# Shaping a nanobody against an HMA domain

A lone aromatic residue, a tyrosine next to the end of the chain, stands out in a site built from strands and loops. The site belongs to an HMA domain-containing protein from Eubacteriales, and the binder is a 122-residue nanobody.

Target sequence: MNQMLCSVSGIQNKDQKTQIKNSLNKIEGVGEVGVNLATGTLDIKYNDPATEADIKNCIENTGFKIVYE

Starting nanobody: AVQLQASGGGFVQPGGSLRLSCAASGFTRNIIAMGWFRQAPGKEREFVSYIRWYTGNTYYEDSVKGRFTISRDNSKNTVYLQMNSLRAEDTATYYCAALEISRRYKKLVEYWGQGTQVTVSS

Structure prediction before any mutation:
């Protein structure tokens, strides 16, 4: 089980939380996707075949920016 | 380690205002948010507000939106909570908090200050 924990900009409301959760859940191997609206943090648990790069690319392609990782 | 010192509490009538301050020492680049929680007697500690350190974005618990404003002074590593239109139910001990990402252990770590009392009474 792999885990990525990061802070992102642009996640401010429930619609954006749903948007990023839906996008990340499409990646084969991604399990739990935690989104903390208060702090703007993502906690993503994943296994093969998903990679850290896949997750980072998904976050940025969805329109959010990783500001601390 | 981050150390947090909260101040600015007091007694105020309903409808009044108070401004809380929280100064941080030992602040690190791993701190991603600072904010406020509160605990009334006999209740669990509840979230009030966070300010996200790298973006400045703010987030509020629904019950305080429009009445409380969180802000920061990065030159002093200090956050403030401006509390307006205070109500009896805002009576609580207010705690400053900072949130750190531990990249080595892949977890969030919370640092807490000592509380400052806010009492709203007729």
């Amino acid at each position: 089980m792999n885990q990525m924990l990061c802070s992102v900009s642009g996640i401010q409301n429930k619609d954006q939380k749903t948007q990023i959760k839906n996008s990340l859940n499409k990646i084969e191997g991604v399990g739990e996707v935690g989104v903390n609206l208060a702090t703007g943090t993502l906690d993503i648990k994943y296994n093969d075949p998903a990679t850290e790069a896949d997750i980072k690319n998904c976050i940025e392609n969805t329109g959010f920016k990783i500001v601390y990782e | 380690a981050v150390q947090l010192q909260a101040s600015g509490g007091g007694f105020v009538q309903p409808g009044g205002s108070l401004r809380l301050s929280c100064a941080a020492s030992g602040f690190t680049r791993n701190i991603i948010a600072m904010g406020w929680f509160r605990q009334a007697p006999g209740k669990e500690r509840e979230f009030v507000s966070y300010i996200r350190w790298y973006t400045g974005n703010t987030y509020y618990e629904d019950s305080v939106k429009g009445r409380f404003t969180i802000s920061r002074d990065n030159s002093k590593n200090t956050v403030y909570l401006q509390m307006n239109s205070l109500r009896a139910e805002d009576t609580a001990t207010y705690y400053c908090a900072a949130l750190e990402i531990s990249r080595r252990y892949k977890k969030l770590v919370e640092y807490w200050g000592q509380g400052t009392q806010v009492t709203v009474s007729s």

Every structure here is predicted, and every binding outcome is inferred from those models without any measurement. Numbering runs sequentially along each chain and follows no antibody scheme. Each variant is made from the best design so far and compared with it.

## Y54L

Problem. The starting nanobody has no reliable placement on the target, so the contacts of its CDR2 residue Tyr54 are unknown. What does leucine do there?

Solution. Predicted affinity falls. The variant cannot be placed reliably either, so contacts offer no explanation. Tyr54 stays.

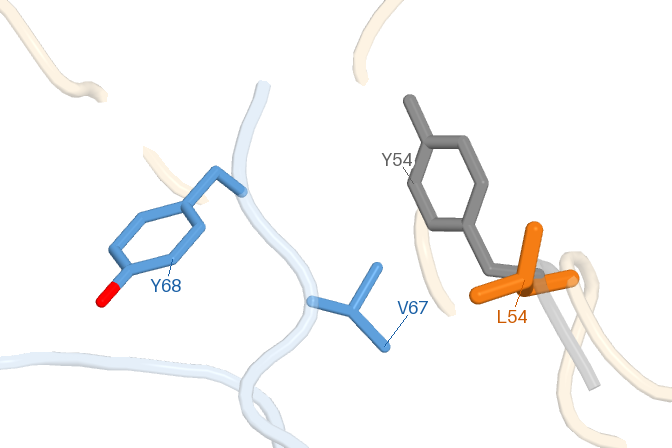
Y54L near target Val67 and Tyr68, with the old side chain gray, the new one orange and target residues blue. Throughout, dashed lines are the polar contacts of just the one model drawn; a bond that most other predictions lack is treated as absent in the text.

## R52Q/T55D

Problem. Binder Arg52 and Thr55, also in CDR2, likewise have no known partners. What follows when they become glutamine and aspartate?

Solution. Predicted affinity rises, and both changes are carried forward. The nanobody now has a defined pose: Gln52 hydrogen-bonds to the backbone of target Leu37 and Ala38 and rests against Thr39, while Asp55 hydrogen-bonds to target Ser9. These polar contacts plausibly anchor CDR2, though this variant cannot apportion the credit.

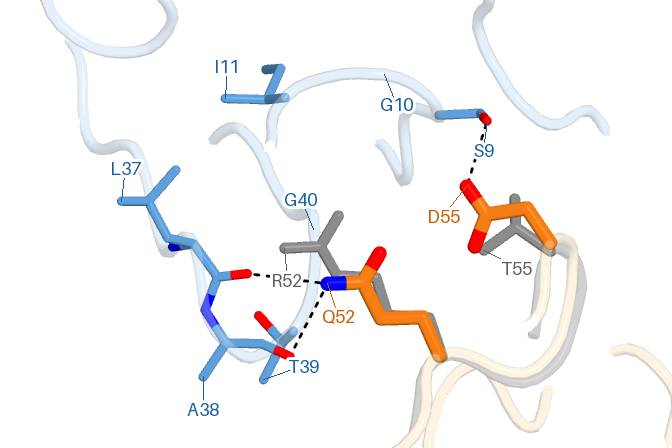
R52Q/T55D with target Ser9 and Leu37 through Gly40.

## Y54K

Problem. Binder Tyr54 now lies against target Ser9 and Val67 and hydrogen-bonds to Lys65. How does lysine compare?

Solution. The variant is predicted to bind more weakly and is set aside. Of those partners, Lys54 keeps only Val67. Losing the ring and its hydrogen bond apparently outweighs new contacts made by binder Ile32, Asp55 and Arg103.

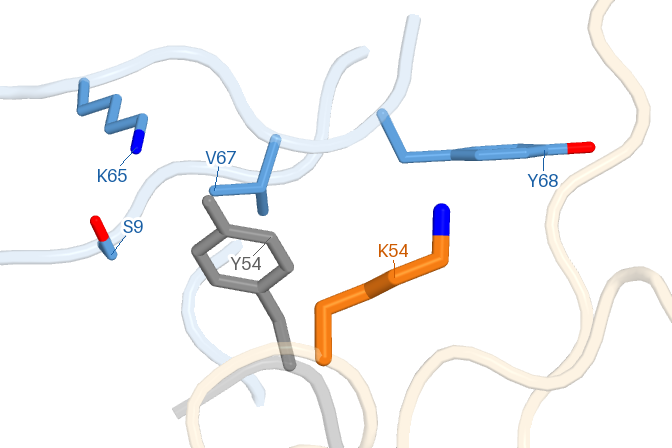
Y54K with target Ser9, Lys65, Val67 and Tyr68.

## N30G

Problem. Asn30, in CDR1, only grazes target Glu69. What happens when its side chain is removed?

Solution. The calculation favors glycine, which is kept. Gly30 merely brushes target Tyr68, but binder Ile32 now settles against target Ser7, Thr41 and Tyr68. Meanwhile binder Tyr54 loses target Ser9 and Lys65, and binder Lys106 stops packing against target Gln3. Glycine's backbone freedom may let CDR1 seat itself better.

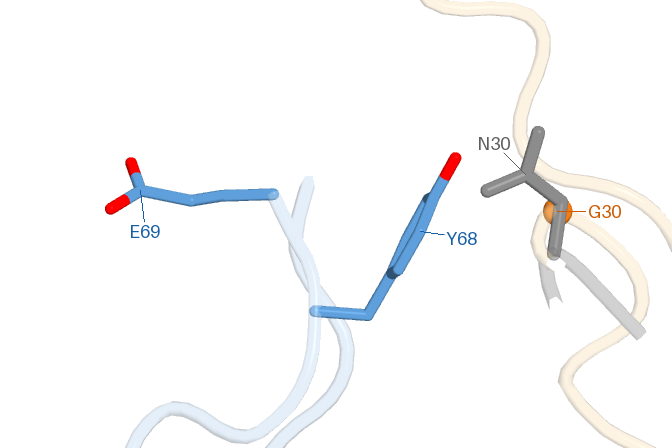
N30G beside target Tyr68 and Glu69.

## I32V

Problem. Ile32, in CDR1, contacts target Ser7, Thr41 and Tyr68. What is the effect of trimming it by one carbon?

Solution. Predicted affinity increases, and valine joins the best design so far. Val32 keeps Ser7 and Tyr68 but leaves Thr41, and binder Gln52 gains contact with target Gly40. The shorter branched side chain may allow a closer fit against the strands.

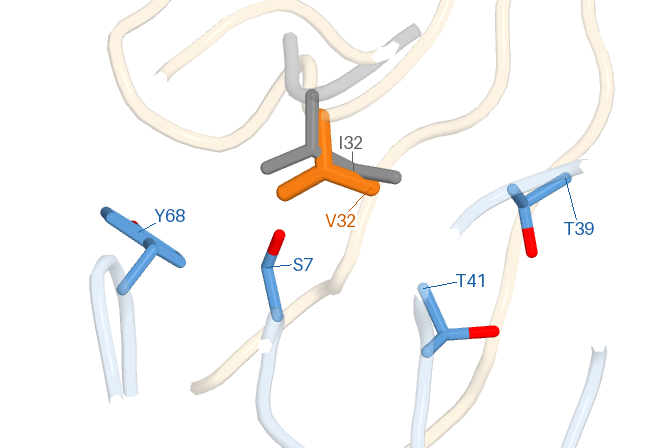
I32V among target Ser7, Thr39, Thr41 and Tyr68.

## K106H

Problem. Lys106, in CDR3, hydrogen-bonds through its backbone to target Gln3. How does histidine fare?

Solution. Predicted affinity is about the same, and lysine stays. His106 lacks the hydrogen bond and only skims target Gln3 and Leu5, which suggests that this bond contributes little.

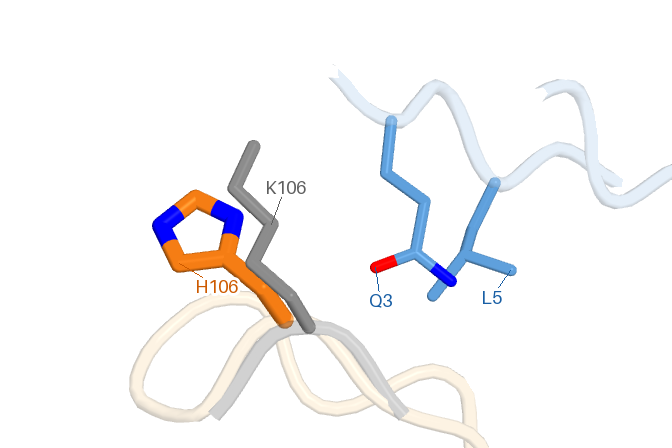
K106H near target Gln3 and Leu5.

## Q52R

Problem. Binder Gln52 hydrogen-bonds to the backbone of target Leu37 and Ala38 and lies against Thr39 and Gly40. What does restoring arginine do?

Solution. The calculation shows no clear preference, so glutamine remains. Arg52 bonds to the backbone of target Ile11 and Leu37 and retains the same packing. Either long hydrogen-bond donor seems to suit these loops. This hints that T55D drove the earlier paired gain, although CDR1 has changed since.

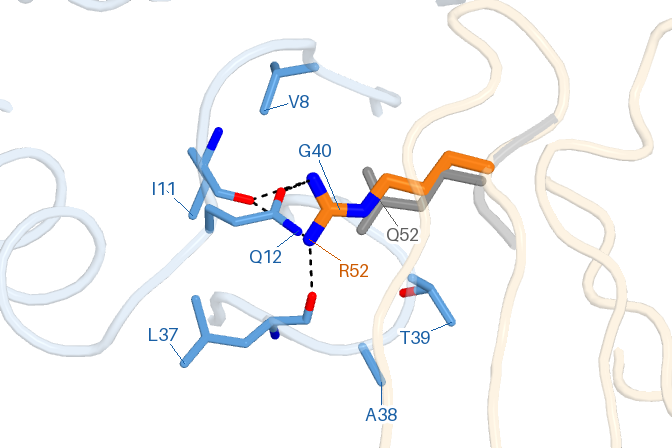
Q52R with target Ile11 and Leu37 through Gly40.

## G30W/A33Y

Problem. In CDR1, Gly30 brushes target Tyr68 and Ala33 sits against target Thr39. What if both become aromatic?

Solution. Predicted affinity falls sharply, and the pair is dropped. No dependable pose remains. Tryptophan may restrict the loop, or tyrosine may overfill the space beside Thr39, but the two effects cannot be separated.

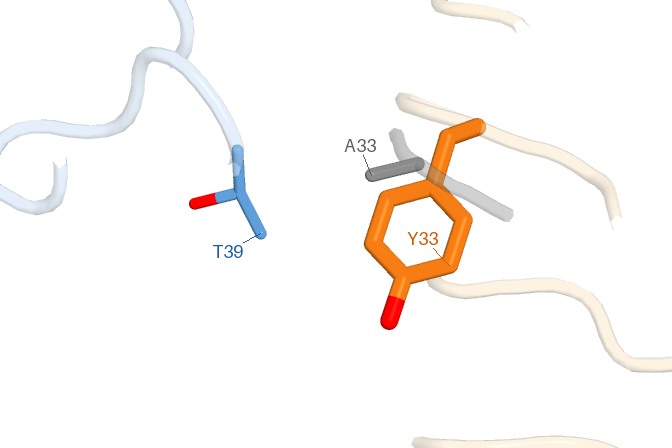
The A33Y change beside target Thr39.

## D55H/R103N

Problem. Binder Asp55 touches and hydrogen-bonds to target Ser9. Arg103, in CDR3, lies along target Tyr68 and Glu69 and bonds to the latter's backbone. How do histidine and asparagine compare?

Solution. Together they are expected to hurt, and neither is kept. His55 touches Ser9 without the hydrogen bond, while Asn103 keeps its backbone bond but loses the packing. Either loss could matter, as could removing a positive charge near Glu69.

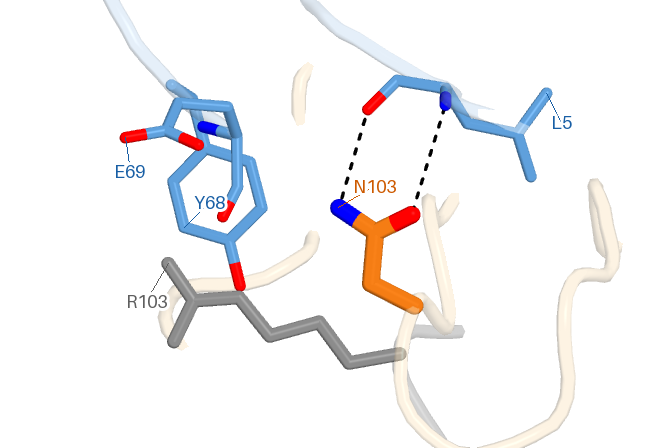
The R103N change with target Leu5, Tyr68 and Glu69.

## I101Y

Problem. Ile101, in CDR3, nestles against target Leu5, Cys6 and Tyr68. What does tyrosine do in its place?

Solution. The variant is predicted to bind far more weakly, so isoleucine stays. The model no longer places the nanobody with confidence. A long, rigid ring with a polar tip probably fits these strands less well than a compact aliphatic group.

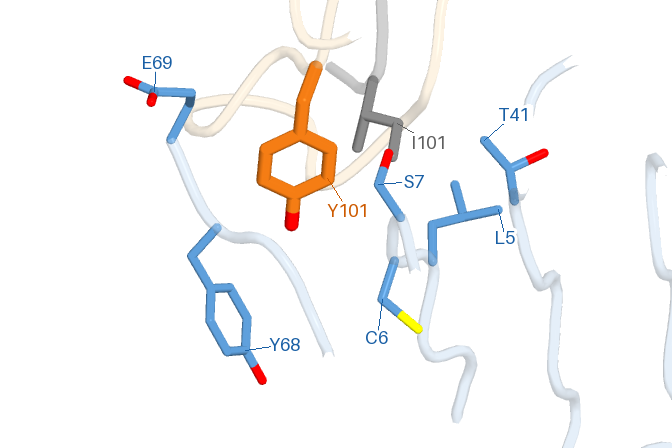
I101Y facing target Leu5, Cys6 and Tyr68.

## I101W

Problem. Tryptophan offers the same target patch of Leu5, Cys6 and Tyr68 a broader surface with no hydroxyl. How does it compare with binder Ile101?

Solution. It is strongly disfavored by the calculation and is discarded. Again the pose is unresolved. With both aromatics faring alike, size or shape is a likelier obstacle than the hydroxyl.

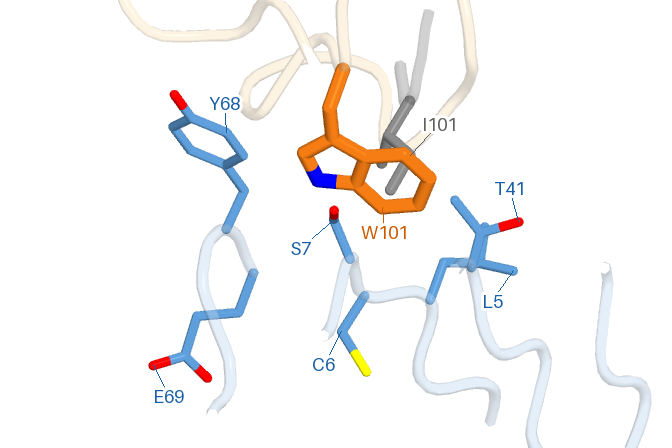
I101W facing target Leu5, Cys6 and Tyr68.

## Y50N

Problem. Tyr50, in CDR2, covers target Ala38 and Thr39. What happens with asparagine?

Solution. Predicted affinity decreases steeply, and tyrosine is retained. No trustworthy complex emerges. A short polar amide presumably cannot replace the broad face that the ring lays on this target loop.

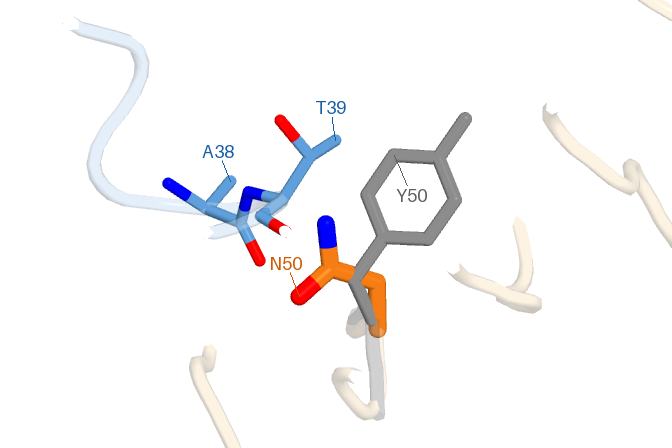
Y50N, laid onto the earlier design's pose, near target Ala38 and Thr39.

## Y50Q/K106H

Problem. Binder Tyr50 meets target Ala38 and Thr39, and the backbone of binder Lys106 bonds to target Gln3. What comes of pairing glutamine at 50 with histidine at 106?

Solution. The pair is expected to hurt greatly and is not kept. The binding mode becomes uncertain. Because K106H alone is about neutral, Y50Q is the likely cause: a longer amide still seems no substitute for the ring.

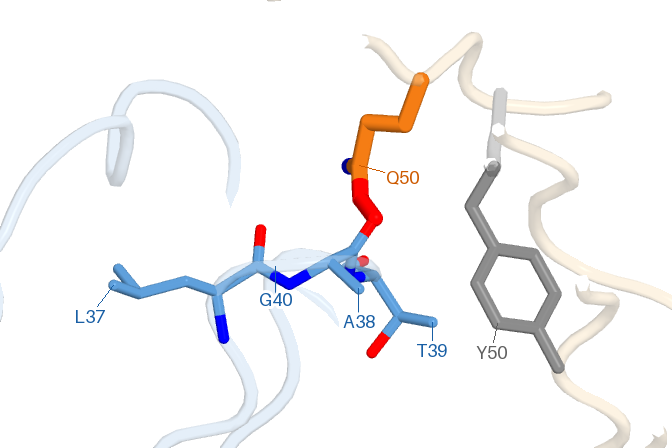
The Y50Q change with target Leu37 through Gly40.

## A33N

Problem. The methyl group of binder Ala33 rests on target Thr39. How does asparagine fare there?

Solution. There is a large fall in predicted affinity, so alanine stays. Asn33 makes only glancing contact with target Ala38 and Thr39. Binder Gln52 loses its bond to Ala38 and its contact with Gly40, and binder Tyr59 leaves target Leu37. The larger side chain seems to push this target loop away, which would also fit the result for G30W/A33Y.

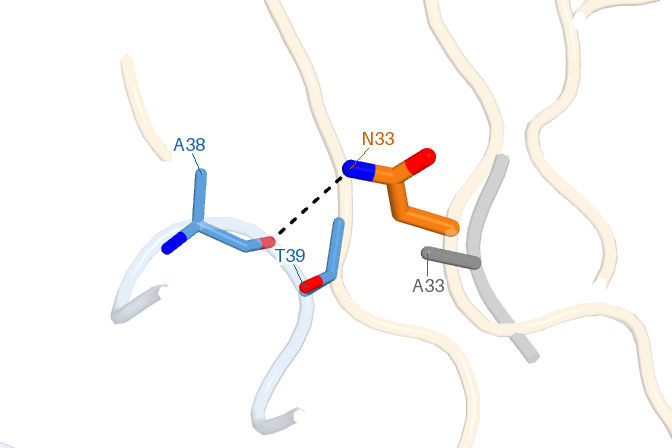
A33N beside target Ala38 and Thr39.

## R29I

Problem. Arg29, in CDR1, scarcely reaches target Tyr68. What does isoleucine do?

Solution. Predicted affinity holds roughly level, and arginine remains. Ile29 does pack against Tyr68, but binder Arg103 loses its packing against target Glu69. The gain and loss may cancel.

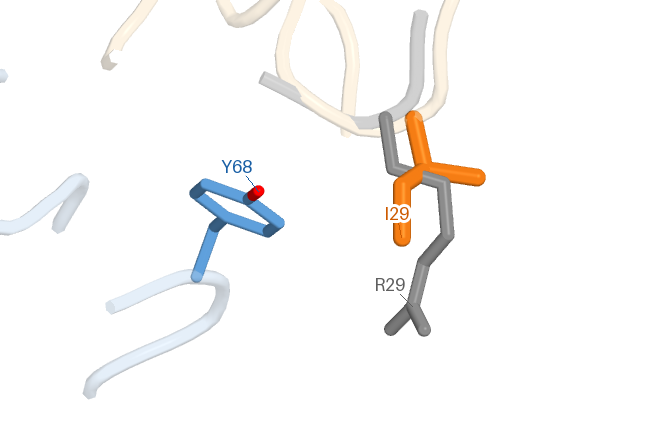
R29I next to target Tyr68.

## Y54R/L108I

Problem. Binder Tyr54 now rests on target Val67 and Tyr68, and Leu108, in CDR3, on target Leu5. What follows from arginine at 54 and isoleucine at 108?

Solution. The calculation disfavors the pair, which is set aside. Both new residues keep the same partners, though binder Gln52 loses target Gly40. The contacts explain little, and neither change can be singled out.

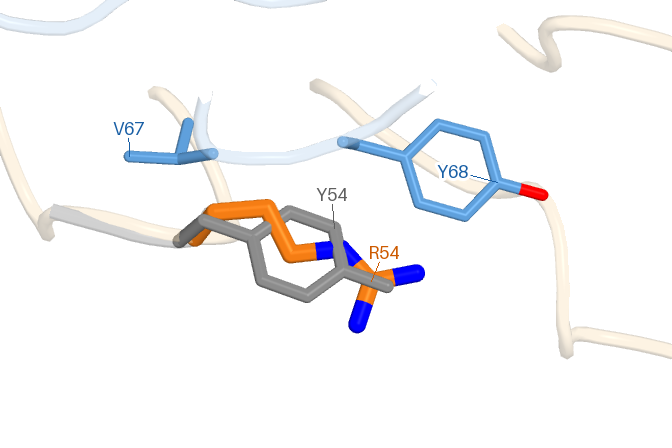
The Y54R change against target Val67 and Tyr68.

## V32W

Problem. Binder Val32 contacts target Ser7 and Tyr68. What is the effect of tryptophan?

Solution. Far weaker binding is predicted, and valine stays. The nanobody has no convincing placement. Valine, isoleucine and tryptophan rank in order from smallest to largest, which suggests limited room against the strands.

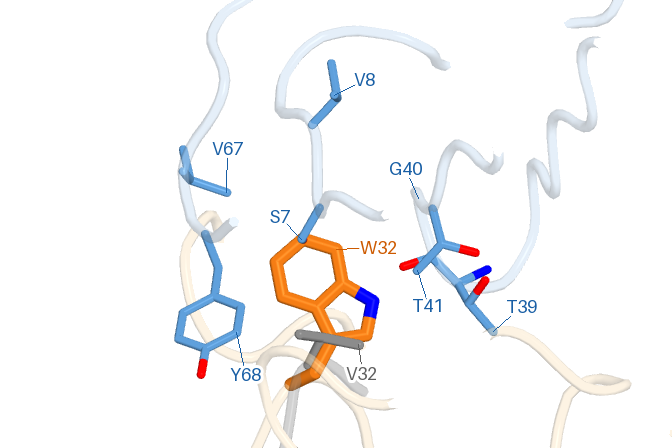
V32W, laid onto the earlier design's pose, with target Ser7, Thr41 and Tyr68.

## R29K/Y54R

Problem. Binder Arg29 grazes target Tyr68, while binder Tyr54 lies on target Val67 and Tyr68. How do lysine at 29 and arginine at 54 fare together?

Solution. Predicted affinity decreases, and neither change is adopted. Lys29 still grazes Tyr68. Arg54 keeps both partners and adds a hydrogen bond to the Val67 backbone, so contacts alone do not explain the decline. Every variant lacking Tyr54 is disfavored, pointing to a preference for its ring, although Y54R is never tested alone.

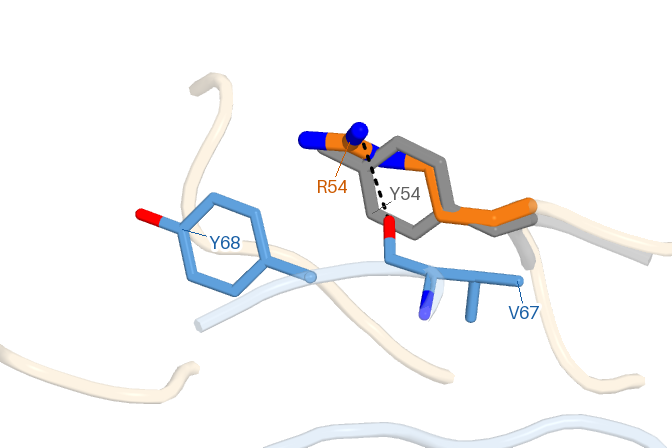
The Y54R change with target Val67 and Tyr68.

## Q52Y/L99T

Problem. Binder Gln52 bonds to the backbone of target Leu37 and Ala38 and touches Thr39 and Gly40. Leu99, in CDR3, also meets Thr39. What do tyrosine at 52 and threonine at 99 do?

Solution. Predicted affinity falls a long way, and the pair is dropped. No reliable pose is found. Tyrosine may crowd the target loop, or threonine may leave Thr39 poorly covered; either or both could be responsible.

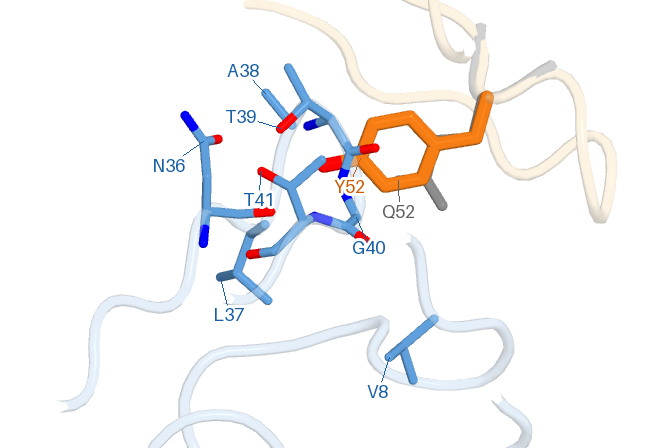
The Q52Y change, laid onto the earlier design's pose, with target Leu37 through Gly40.

## R52Q/T55D/N30G/I32V

The best design overall carries these four changes and is predicted to bind far more tightly than the start. Its modelled interface is moderately confident.

Final nanobody: AVQLQASGGGFVQPGGSLRLSCAASGFTRGIVAMGWFRQAPGKEREFVSYIQWYDGNTYYEDSVKGRFTISRDNSKNTVYLQMNSLRAEDTATYYCAALEISRRYKKLVEYWGQGTQVTVSS

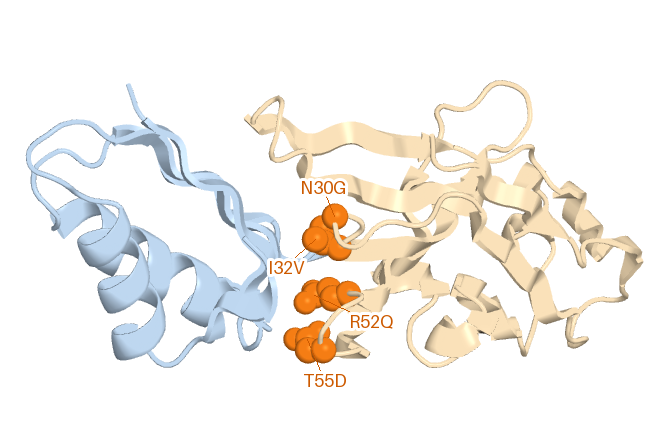
The whole final complex, with the target pale blue, the binder pale orange and side chains that differ from the start as orange spheres.

## What this target wants from a binder

Around the target's Leu37 to Gly40 stretch, the predictions favor an aromatic ring at binder position 50, a very small side chain at 33, and a long hydrogen-bond donor, glutamine or arginine, at 52. Binder Phe47, Tyr59 and Leu99 complete this patch, though none is tested alone.

Along the target strands around Tyr68, the predictions favor compact hydrophobic residues, binder Val32 and Ile101, with tyrosine at 54 and a flexible glycine at 30. Binder Asp55 at target Ser9 and binder Arg103 at target Tyr68 and Glu69 also appear useful, on the evidence of paired changes. Positions 29 and 106 tolerate the single changes tried.

The calculations argue against bulky aromatics at binder positions 32 and 101, enlarging 33, amides at 50, and replacing the ring at 54. They favor small side chains where the fit looks tight and tyrosine rings over the target's Ala38 and Val67.